# Side-chain edits in a minibinder against heme-binding protein 2-like

The binder covers a surface of heme-binding protein 2-like, from Clupeoidei, where a helix rich in aromatic residues lies beside a largely nonpolar loop. A second loop and a tryptophan from a strand complete the site, along with a few charged residues. The binder is a helical protein of 90 residues. All structures and binding effects described here come from computation, and none is measured.

Target sequence, possibly a single domain of the protein: MTFQGLLAVWTLCLVCVRGWEAPWFCHGNNCPEFTVVHTNEDFEERFYSASHWITVDVAIPNKEEVTKALWTLYYYSKGENEEKANVDLPWPSIILMEGDGDEKHGSVSWPVPPGTHLPKPSNATIKETDIPAGTVYVRSFGGVASEADAYDNVDQLKASLEAAGKSFNPDRFVAAGYDPPLRVINRHNEVWLFAD

Starting binder sequence: NDELRIDAEKPVDFLFQQLSDDDLRKMLSIIRENGLDSEDTFSALYDYLKEKFGDDEINFLFGSDDDADEEDIFMFFRELAKRVMEYFKQ

Here is the predicted structure of the unmutated complex.
């Protein structure tokens, strides 16, 4: 084995030891971990590790109910829990939408990094949820996202995946926000569709 | 490029939906006293929001770094002041 071959092995090991290098829009190394499988002008194919979330269900996901869910999770993170403990929860905040018509429902979640201690919530509406490891198709967009912007980007992502011959679950999507709610400039938003 | 068309309208909508009519009347008074496009108005509105929501909550809503995003905050408060005036123009 040559010296250059040993350096290549050590370089791969150093990357593995360093582990995850979160993208710029994560504001640090706190986002759910993924590997980029493929990127083109229309979407990014990512493989996500299994992830853990703290979640509030929203039966009718309108702006008012989503905002209440956001505040519920915020106050939990600031001591509205049995330990009165502060819990630092990273980006992104997500809205998961499922179903169609009368069975449509949503949830608001923040990710829980591995090894995070979660005190028991005082608010019974807060629960822990998991997203299994798997392939996720992602469309990114800037600006401040409205509900209409999210649906438009989902429709565009669906069209791009169909054109590329990719299979996905059409009955659910994620809208992900990586910035504080009132931030005006330099925003990064995503919509996710899950491979099936 | 739609990604570069950033304005404060939608962030203000997020906040505006959480304000009562009493809040809006108090903000109107601040705007009338200090002028619509004034740093004194923006500062007073910011102080009002900190009193209403709490300092930590406002830091959460804007992000924790007050100094890094002064232009972002000014864009927000300019739009907020405009929306308060529009609410009462009837």
């Amino acid at each position: 084995m040559t010296f250059q071959g040993l350096l290549a092995v050590w370089t791969l090991c150093l990357v593995c030891v360093r582990g995850w290098e979160a993208p710029w829009f994560c504001h640090g190394n706190n986002c759910p971990e993924f590997t980029v499988v493929h990127t083109n002008e229309d979407f990014e194919e990512r493989f996500y590790s299994a992830s853990h979330w703290i979640t509030v269900d929203v039966a009718i996901p309108n702006k008012e109910e989503v905002t209440k869910a956001l505040w519920t999770l915020y106050y939990y993170s600031k001591g509205e829990n049995e330990e009165k403990a502060n819990v630092d929860l990273p980006w992104p905040s997500i809205i998961l939408m499922e179903g169609d018509g009368d069975e449509k429902h949503g949830s608001v979640s923040w990710p829980v990094p591995p090894g995070t201690h979660l005190p028991k919530p005082s608010n019974a509406t807060i629960k822990e949820t998991d997203i299994p490891a798997g392939t996720v198709y992602v469309r990114s967009f800037g600006g401040v996202a409205s509900e209409a912007d999210a649906y438009d980007n989902v429709d565009q992502l669906k069209a791009s995946l169909e054109a590329a011959g990719k299979s996905f679950n059409p009955d659910r999507f994620v809208a992900a926000g990586y910035d504080p709610p009132l931030r005006v400039i330099n925003r990064h938003n995503e919509v996710w569709l899950f491979a099936d | 490029n739609d990604e570069l068309r950033i304005d404060a309208e939608k962030p203000v909508d997020f906040l505006f939906q959480q304000l009562s009519d009493d809040d809006l009347r108090k903000m109107l008074s601040i705007i009338r006293e200090n002028g619509l496009d004034s740093e004194d108005t923006f500062s007073a509105l910011y102080d009002y929001l900190k009193e209403k929501f709490g300092d930590d909550e406002i830091n959460f809503l804007f992000g924790s770094d007050d100094d890094a995003d002064e232009e972002d905050i000014f864009m927000f408060f300019r739009e907020l002041a405009k929306r308060v005036m529009e609410y009462f123009k009837q």

The target's aromatic helix carries T67, L70, W71, Y74 and Y75, its nonpolar loop runs from P180 to I185, and its second loop includes G143 and V144. Each step makes one edit to the template, meaning the best design so far, and is judged against it.

## Binder helices 1 and 4 across the aromatic helix and nonpolar loop

Step 1. When F60L is put into the binder, predicted affinity for the target falls sharply. In the template, F60 of helix 4 rests against target L70, W71, Y74 and W110. With leucine there, the binder cannot be placed reliably on the target. Leucine is still hydrophobic, so this aromatic cluster probably calls for the size and flat face of a ring. The template keeps F60.

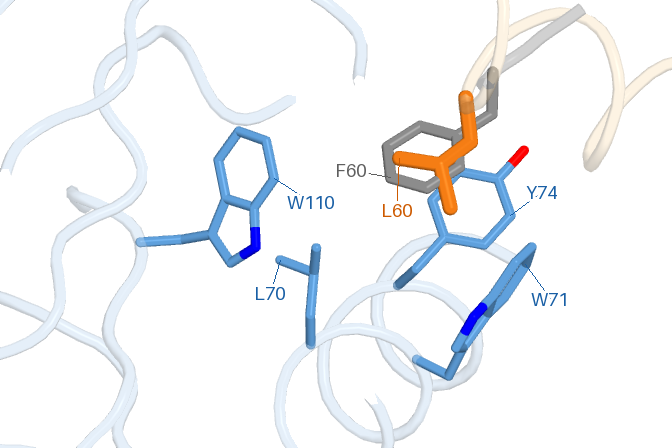
Binder edit F60L, with the old side chain in gray, the new one in orange and target L70, W71, Y74 and W110 in blue. Throughout, dashed lines are the polar contacts of just the one model drawn; the text goes by what most predictions agree on, which may be fewer bonds.

Step 2. Q18L: a worse binder, by prediction. Q18, in helix 1, lies against target T67 and hydrogen-bonds to target W71. Leucine touches W71 but gives up both the hydrogen bond and the T67 contact. Elsewhere, binder F60 reaches target P181, while binder M75 leaves target V184. The polar amide appears to serve this spot better than added nonpolar surface, and Q18 stays.

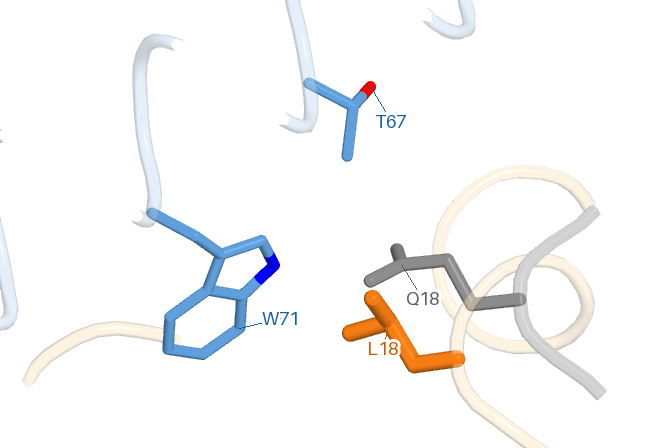
Binder edit Q18L beside target T67 and W71.

Step 3. Variant F14K behaves in the model as a severely compromised binder. F14 of helix 1 spans the target's helix and nonpolar loop, touching T67, L70, P181 and L182. The lysine variant has no dependable bound arrangement. A likely cause is the cost of placing a charge among mostly nonpolar neighbors, added to the loss of the ring. The edit is dropped.

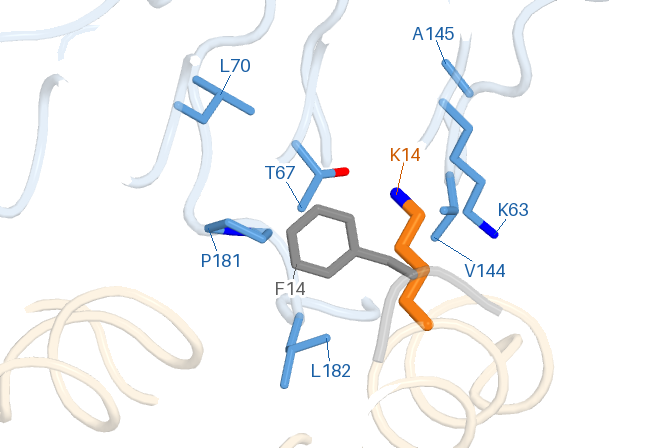
Binder edit F14K with target residues including T67, L70, P181 and L182.

Step 4. Within the binder, the F62V edit greatly decreases computed affinity. F62 of helix 4 contacts only target L182, yet valine leaves the binding geometry uncertain. Being short and branched near the backbone, valine may fail to reach L182 or may unsettle the binder's own helix. F62 is retained.

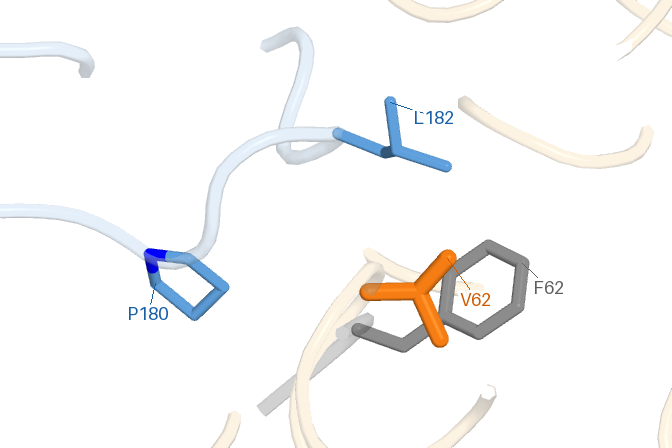
Binder edit F62V near target P180 and L182.

Step 5. As a result of F60Y, predicted affinity is lost. Tyrosine keeps phenylalanine's contacts with target Y74 and W110 and adds P181, but it parts from L70 and W71. A new salt bridge from binder D13 to target K63 does not compensate, nor does new packing of binder F14 and Q18 against target W71. The hydroxyl plausibly forces the ring into a less suitable position. The template is unchanged.

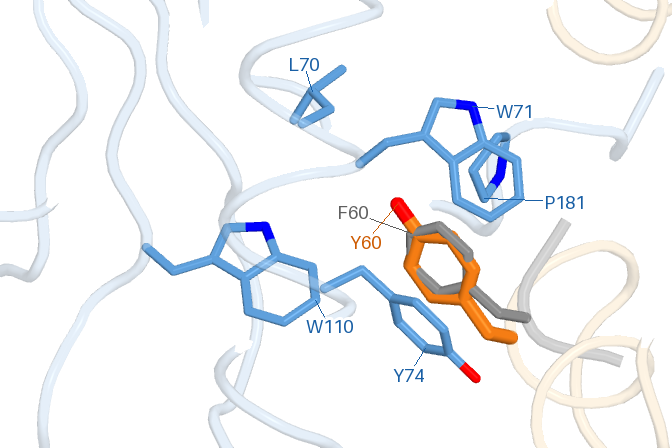
Binder edit F60Y among target L70, W71, Y74, W110 and P181.

## Binder positions around target P180 to I185

Step 6. When D69P is put into the binder, expected affinity holds about level. D69 sits in the loop before helix 5 and only grazes target R183, and proline makes similarly faint contact with target I185. Binder M75 also loses target V184. Neither side chain at position 69 seems engaged enough to matter, and the edit is not carried forward.

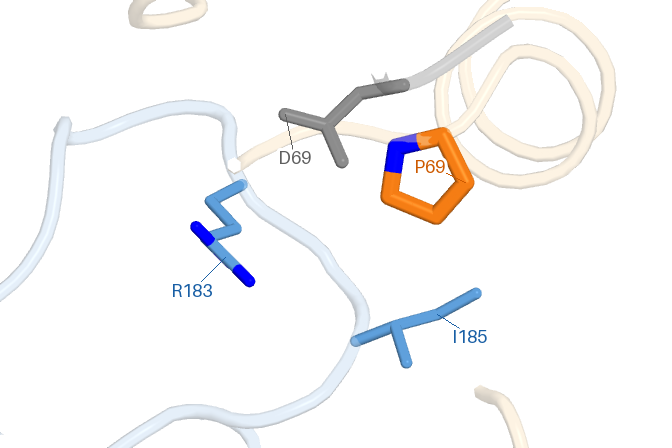
Binder edit D69P near target R183 and I185.

Step 7. F62L: a much worse predicted binder. Where phenylalanine lies against target L182, leucine yields no trustworthy model of the complex. Leucine suits helices well, so the poor helix propensity of valine cannot explain both results at this position. The ring itself probably matters, whether against the target or within the binder's fold. F62 stays.

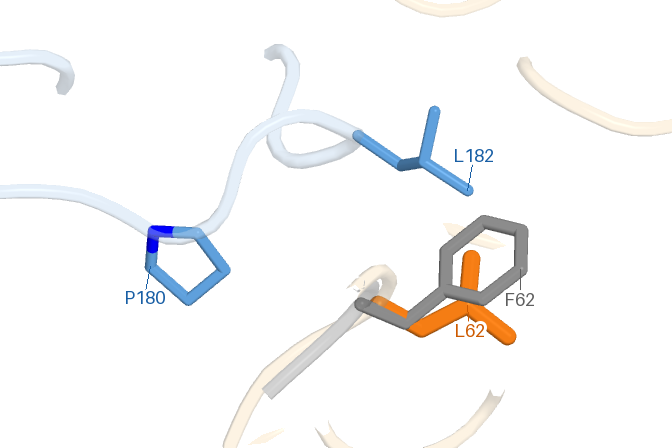
Binder edit F62L near target P180 and L182.

Step 8. Variant F14A is predicted to behave as a compromised binder. A methyl group can hardly cover target T67, L70, P181 and L182 as the ring does, and the variant's placement is unresolved. Because alanine brings no charge, losing the ring appears costly in itself, with lysine perhaps paying a further penalty. The template keeps F14.

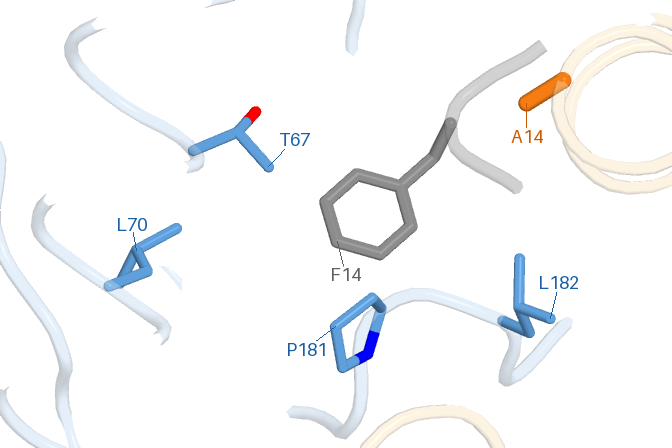
Binder edit F14A facing target T67, L70, P181 and L182.

Step 9. Within the binder, the P11R edit increases modelled affinity. P11 of helix 1 touches target V144, L182 and V184, whereas arginine keeps V144 and L182 as the binder shifts on the target. Binder D7 now meets target V144, binder E57 hydrogen-bonds to target Y75, and binder D67 reaches target I185. In exchange, binder D56 loses its backbone hydrogen bond to target Y74, and binder D72 loses its packing against target R183 and its hydrogen bond to the target backbone at V184.

The arginine forms no salt bridge with the target. The benefit may instead come from removing proline, which lacks a backbone amide hydrogen and tends to distort helices. The P11R variant becomes the template.

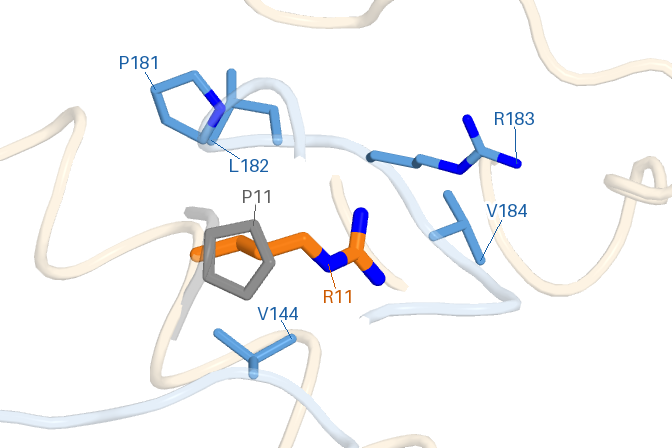
Binder edit P11R with target V144, P181, L182, R183 and V184.

Step 10. As a result of A68M, predicted affinity is neither appreciably gained nor lost. A68, in the binder's loop, has no consistent target contact, and methionine merely brushes target I185. Binder D67 trades its contact with I185 for a salt bridge to target R183. Binder R11 gains contact with target V184 and a hydrogen bond to the backbone of target L182. These rearrangements bring no evident net benefit, so the edit is not adopted at this step.

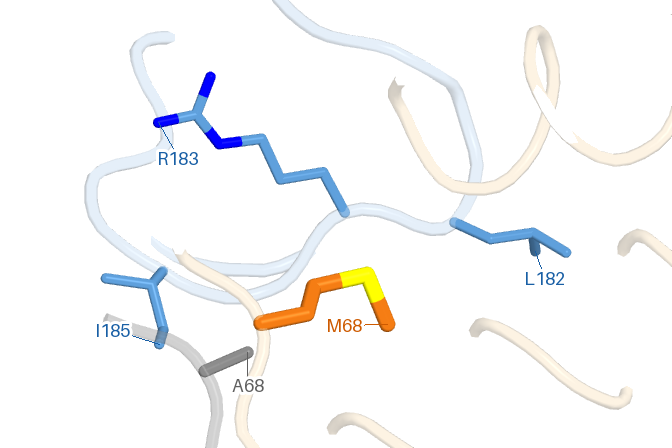
Binder edit A68M near target L182, R183 and I185.

Step 11. When R11A is put into the binder, computed affinity rises. Alanine keeps arginine's contact with target L182 but not with V144. Binder D7 gains target G143, binder L15 gains target L182, and binder D56 recovers its backbone hydrogen bond to target Y74. Binder K10 loses a hydrogen bond to the backbone of target V144, while binder D67 and D72 release target I185 and V184, respectively.

A small residue that favors helices may let helix 1 settle better against the target's loops, and arginine's charge appears dispensable. The template now carries A11.

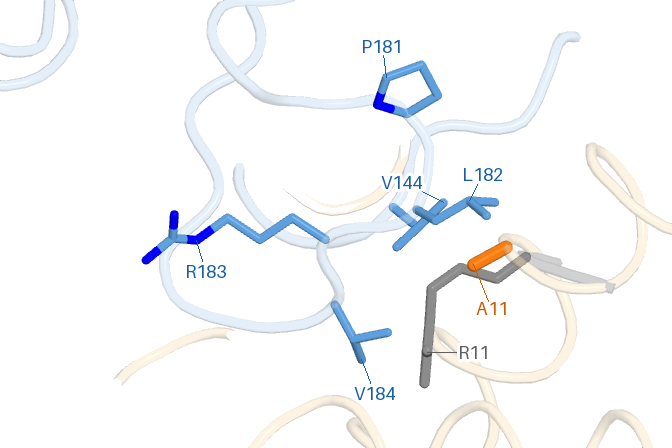
Binder edit R11A with target V144, P181, L182, R183 and V184.

## Binder helices 4 and 5 and the loop between them

Step 12. V84I: essentially no change in predicted binding. Neither valine nor isoleucine at this position in helix 5 makes lasting contact with the target. Binder D72 regains its packing against target V184 and its hydrogen bond to that residue's backbone, without discernible benefit. The template keeps V84.

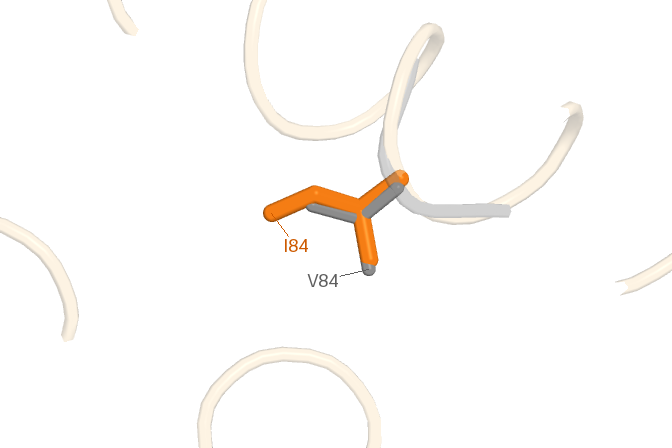
Binder edit V84I, with no target residue near enough to be drawn.

Step 13. Variant L61F behaves in the model as a weaker binder. L61 of helix 4 lies against target W71, P181 and L182, and its backbone hydrogen-bonds to that of L182. Phenylalanine preserves all of this except the P181 contact. Nearby, however, binder F53, E57 and F60 lose their packing against target W71, Y74 and L70, respectively. New contacts, including binder D56 with target K78, do not make up the difference. The larger ring probably crowds its neighbors along the aromatic helix, and L61 stays.

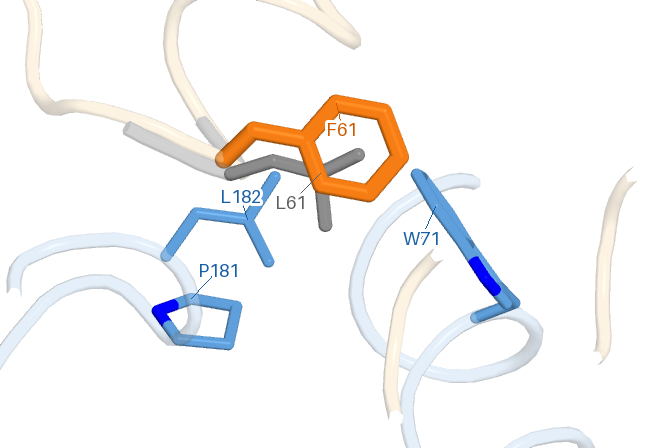
Binder edit L61F beside target W71, P181 and L182.

Step 14. Within the binder, the F60L edit, now made alongside A11, greatly decreases predicted affinity. In this template F60 touches target L70, W71, Y74, W110 and P181, of which leucine retains only Y74. Binder Q18 also loses its contact with target T67 and its hydrogen bond to target W71, and binder D56 loses its hydrogen bond to target Y74. Polar contacts gained along helix 1 do not offset this. The result supports the inference from step 1 that leucine underfills the aromatic cluster, and F60 is kept.

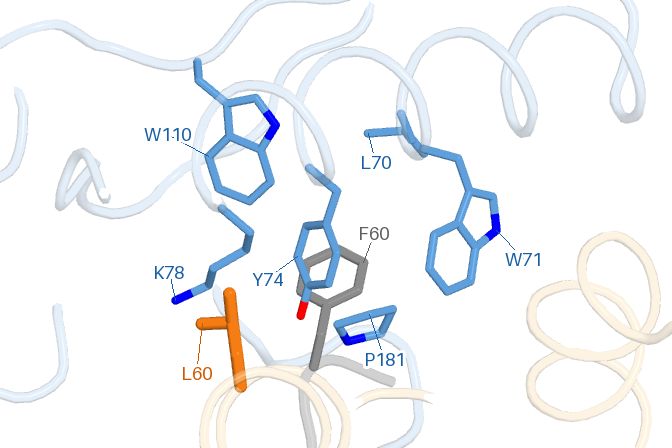
Binder edit F60L with target residues including L70, W71, Y74, W110 and P181.

Step 15. As a result of L61S, much of the expected affinity is lost. No reliable complex emerges, so the new contacts are unknown. Serine could in principle keep the backbone hydrogen bond to target L182, which suggests that the damage comes from losing leucine's nonpolar packing against target W71, P181 and L182. The edit is discarded.

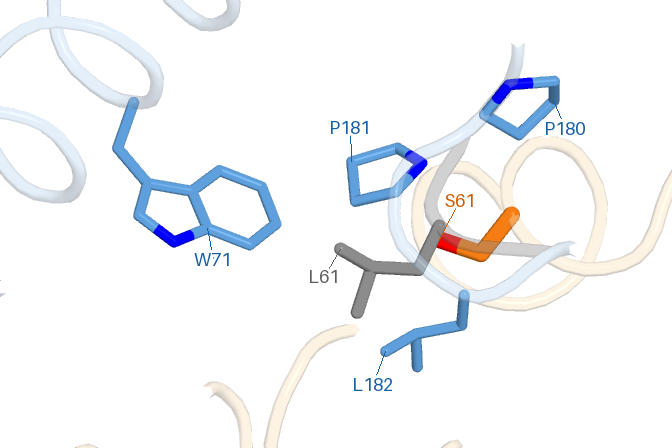
Binder edit L61S, laid onto the template's pose, with target W71, P180, P181 and L182.

Step 16. When A68M is put into the binder that carries A11, predicted affinity rises. Alanine at this loop position only skims target R183, whereas methionine lies against both R183 and I185. Neighboring binder D67 also packs against target R183 and forms a salt bridge with it.

That salt bridge appears in step 10 too, so the firmer contact of the long, flexible methionine is the likelier source of the gain. The templates in these two steps differ only at position 11, which suggests that the seating of helix 1 affects what the loop can reach. A68M is carried forward.

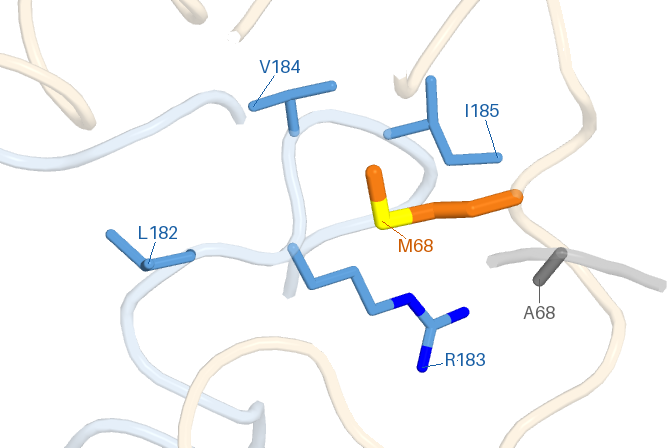
Binder edit A68M with target L182, R183, V184 and I185.

## The interface as a whole

The best design overall comes from step 16. It differs from the start by P11A, reached by way of arginine, and by A68M. It is predicted to bind far better than the starting design, and its interface is modelled with confidence.

Final binder sequence: NDELRIDAEKAVDFLFQQLSDDDLRKMLSIIRENGLDSEDTFSALYDYLKEKFGDDEINFLFGSDDDMDEEDIFMFFRELAKRVMEYFKQ

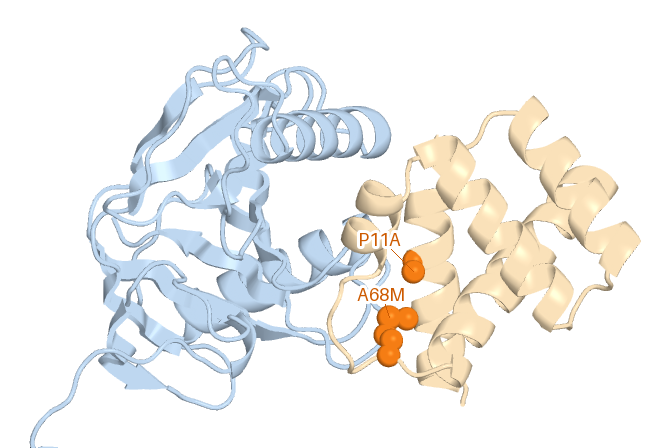
The final complex, with the target in pale blue, the binder in pale orange and the side chains that differ from the start as orange spheres.

The predictions favor a closely fitted hydrophobic center built on binder positions 14, 60, 61 and 62. Phenylalanine is preferred at 14, between the target's helix and nonpolar loop, at 60, against target W71, Y74 and W110, and at 62, beside target L182. Position 61 does best with leucine, which outperforms both a larger ring and a small polar group.

Around this center, the predictions favor glutamine at binder position 18 to hydrogen-bond with target W71, and a small helix-forming residue at 11. With that alanine in place, they also favor methionine at 68 against target R183 and I185. The edits tried at binder positions 69 and 84 offer no clear gain. The changes to avoid, by prediction, are shrinking the central side chains or making them polar, enlarging the one at 61, exchanging the amide at 18 for a nonpolar group, and returning proline to position 11.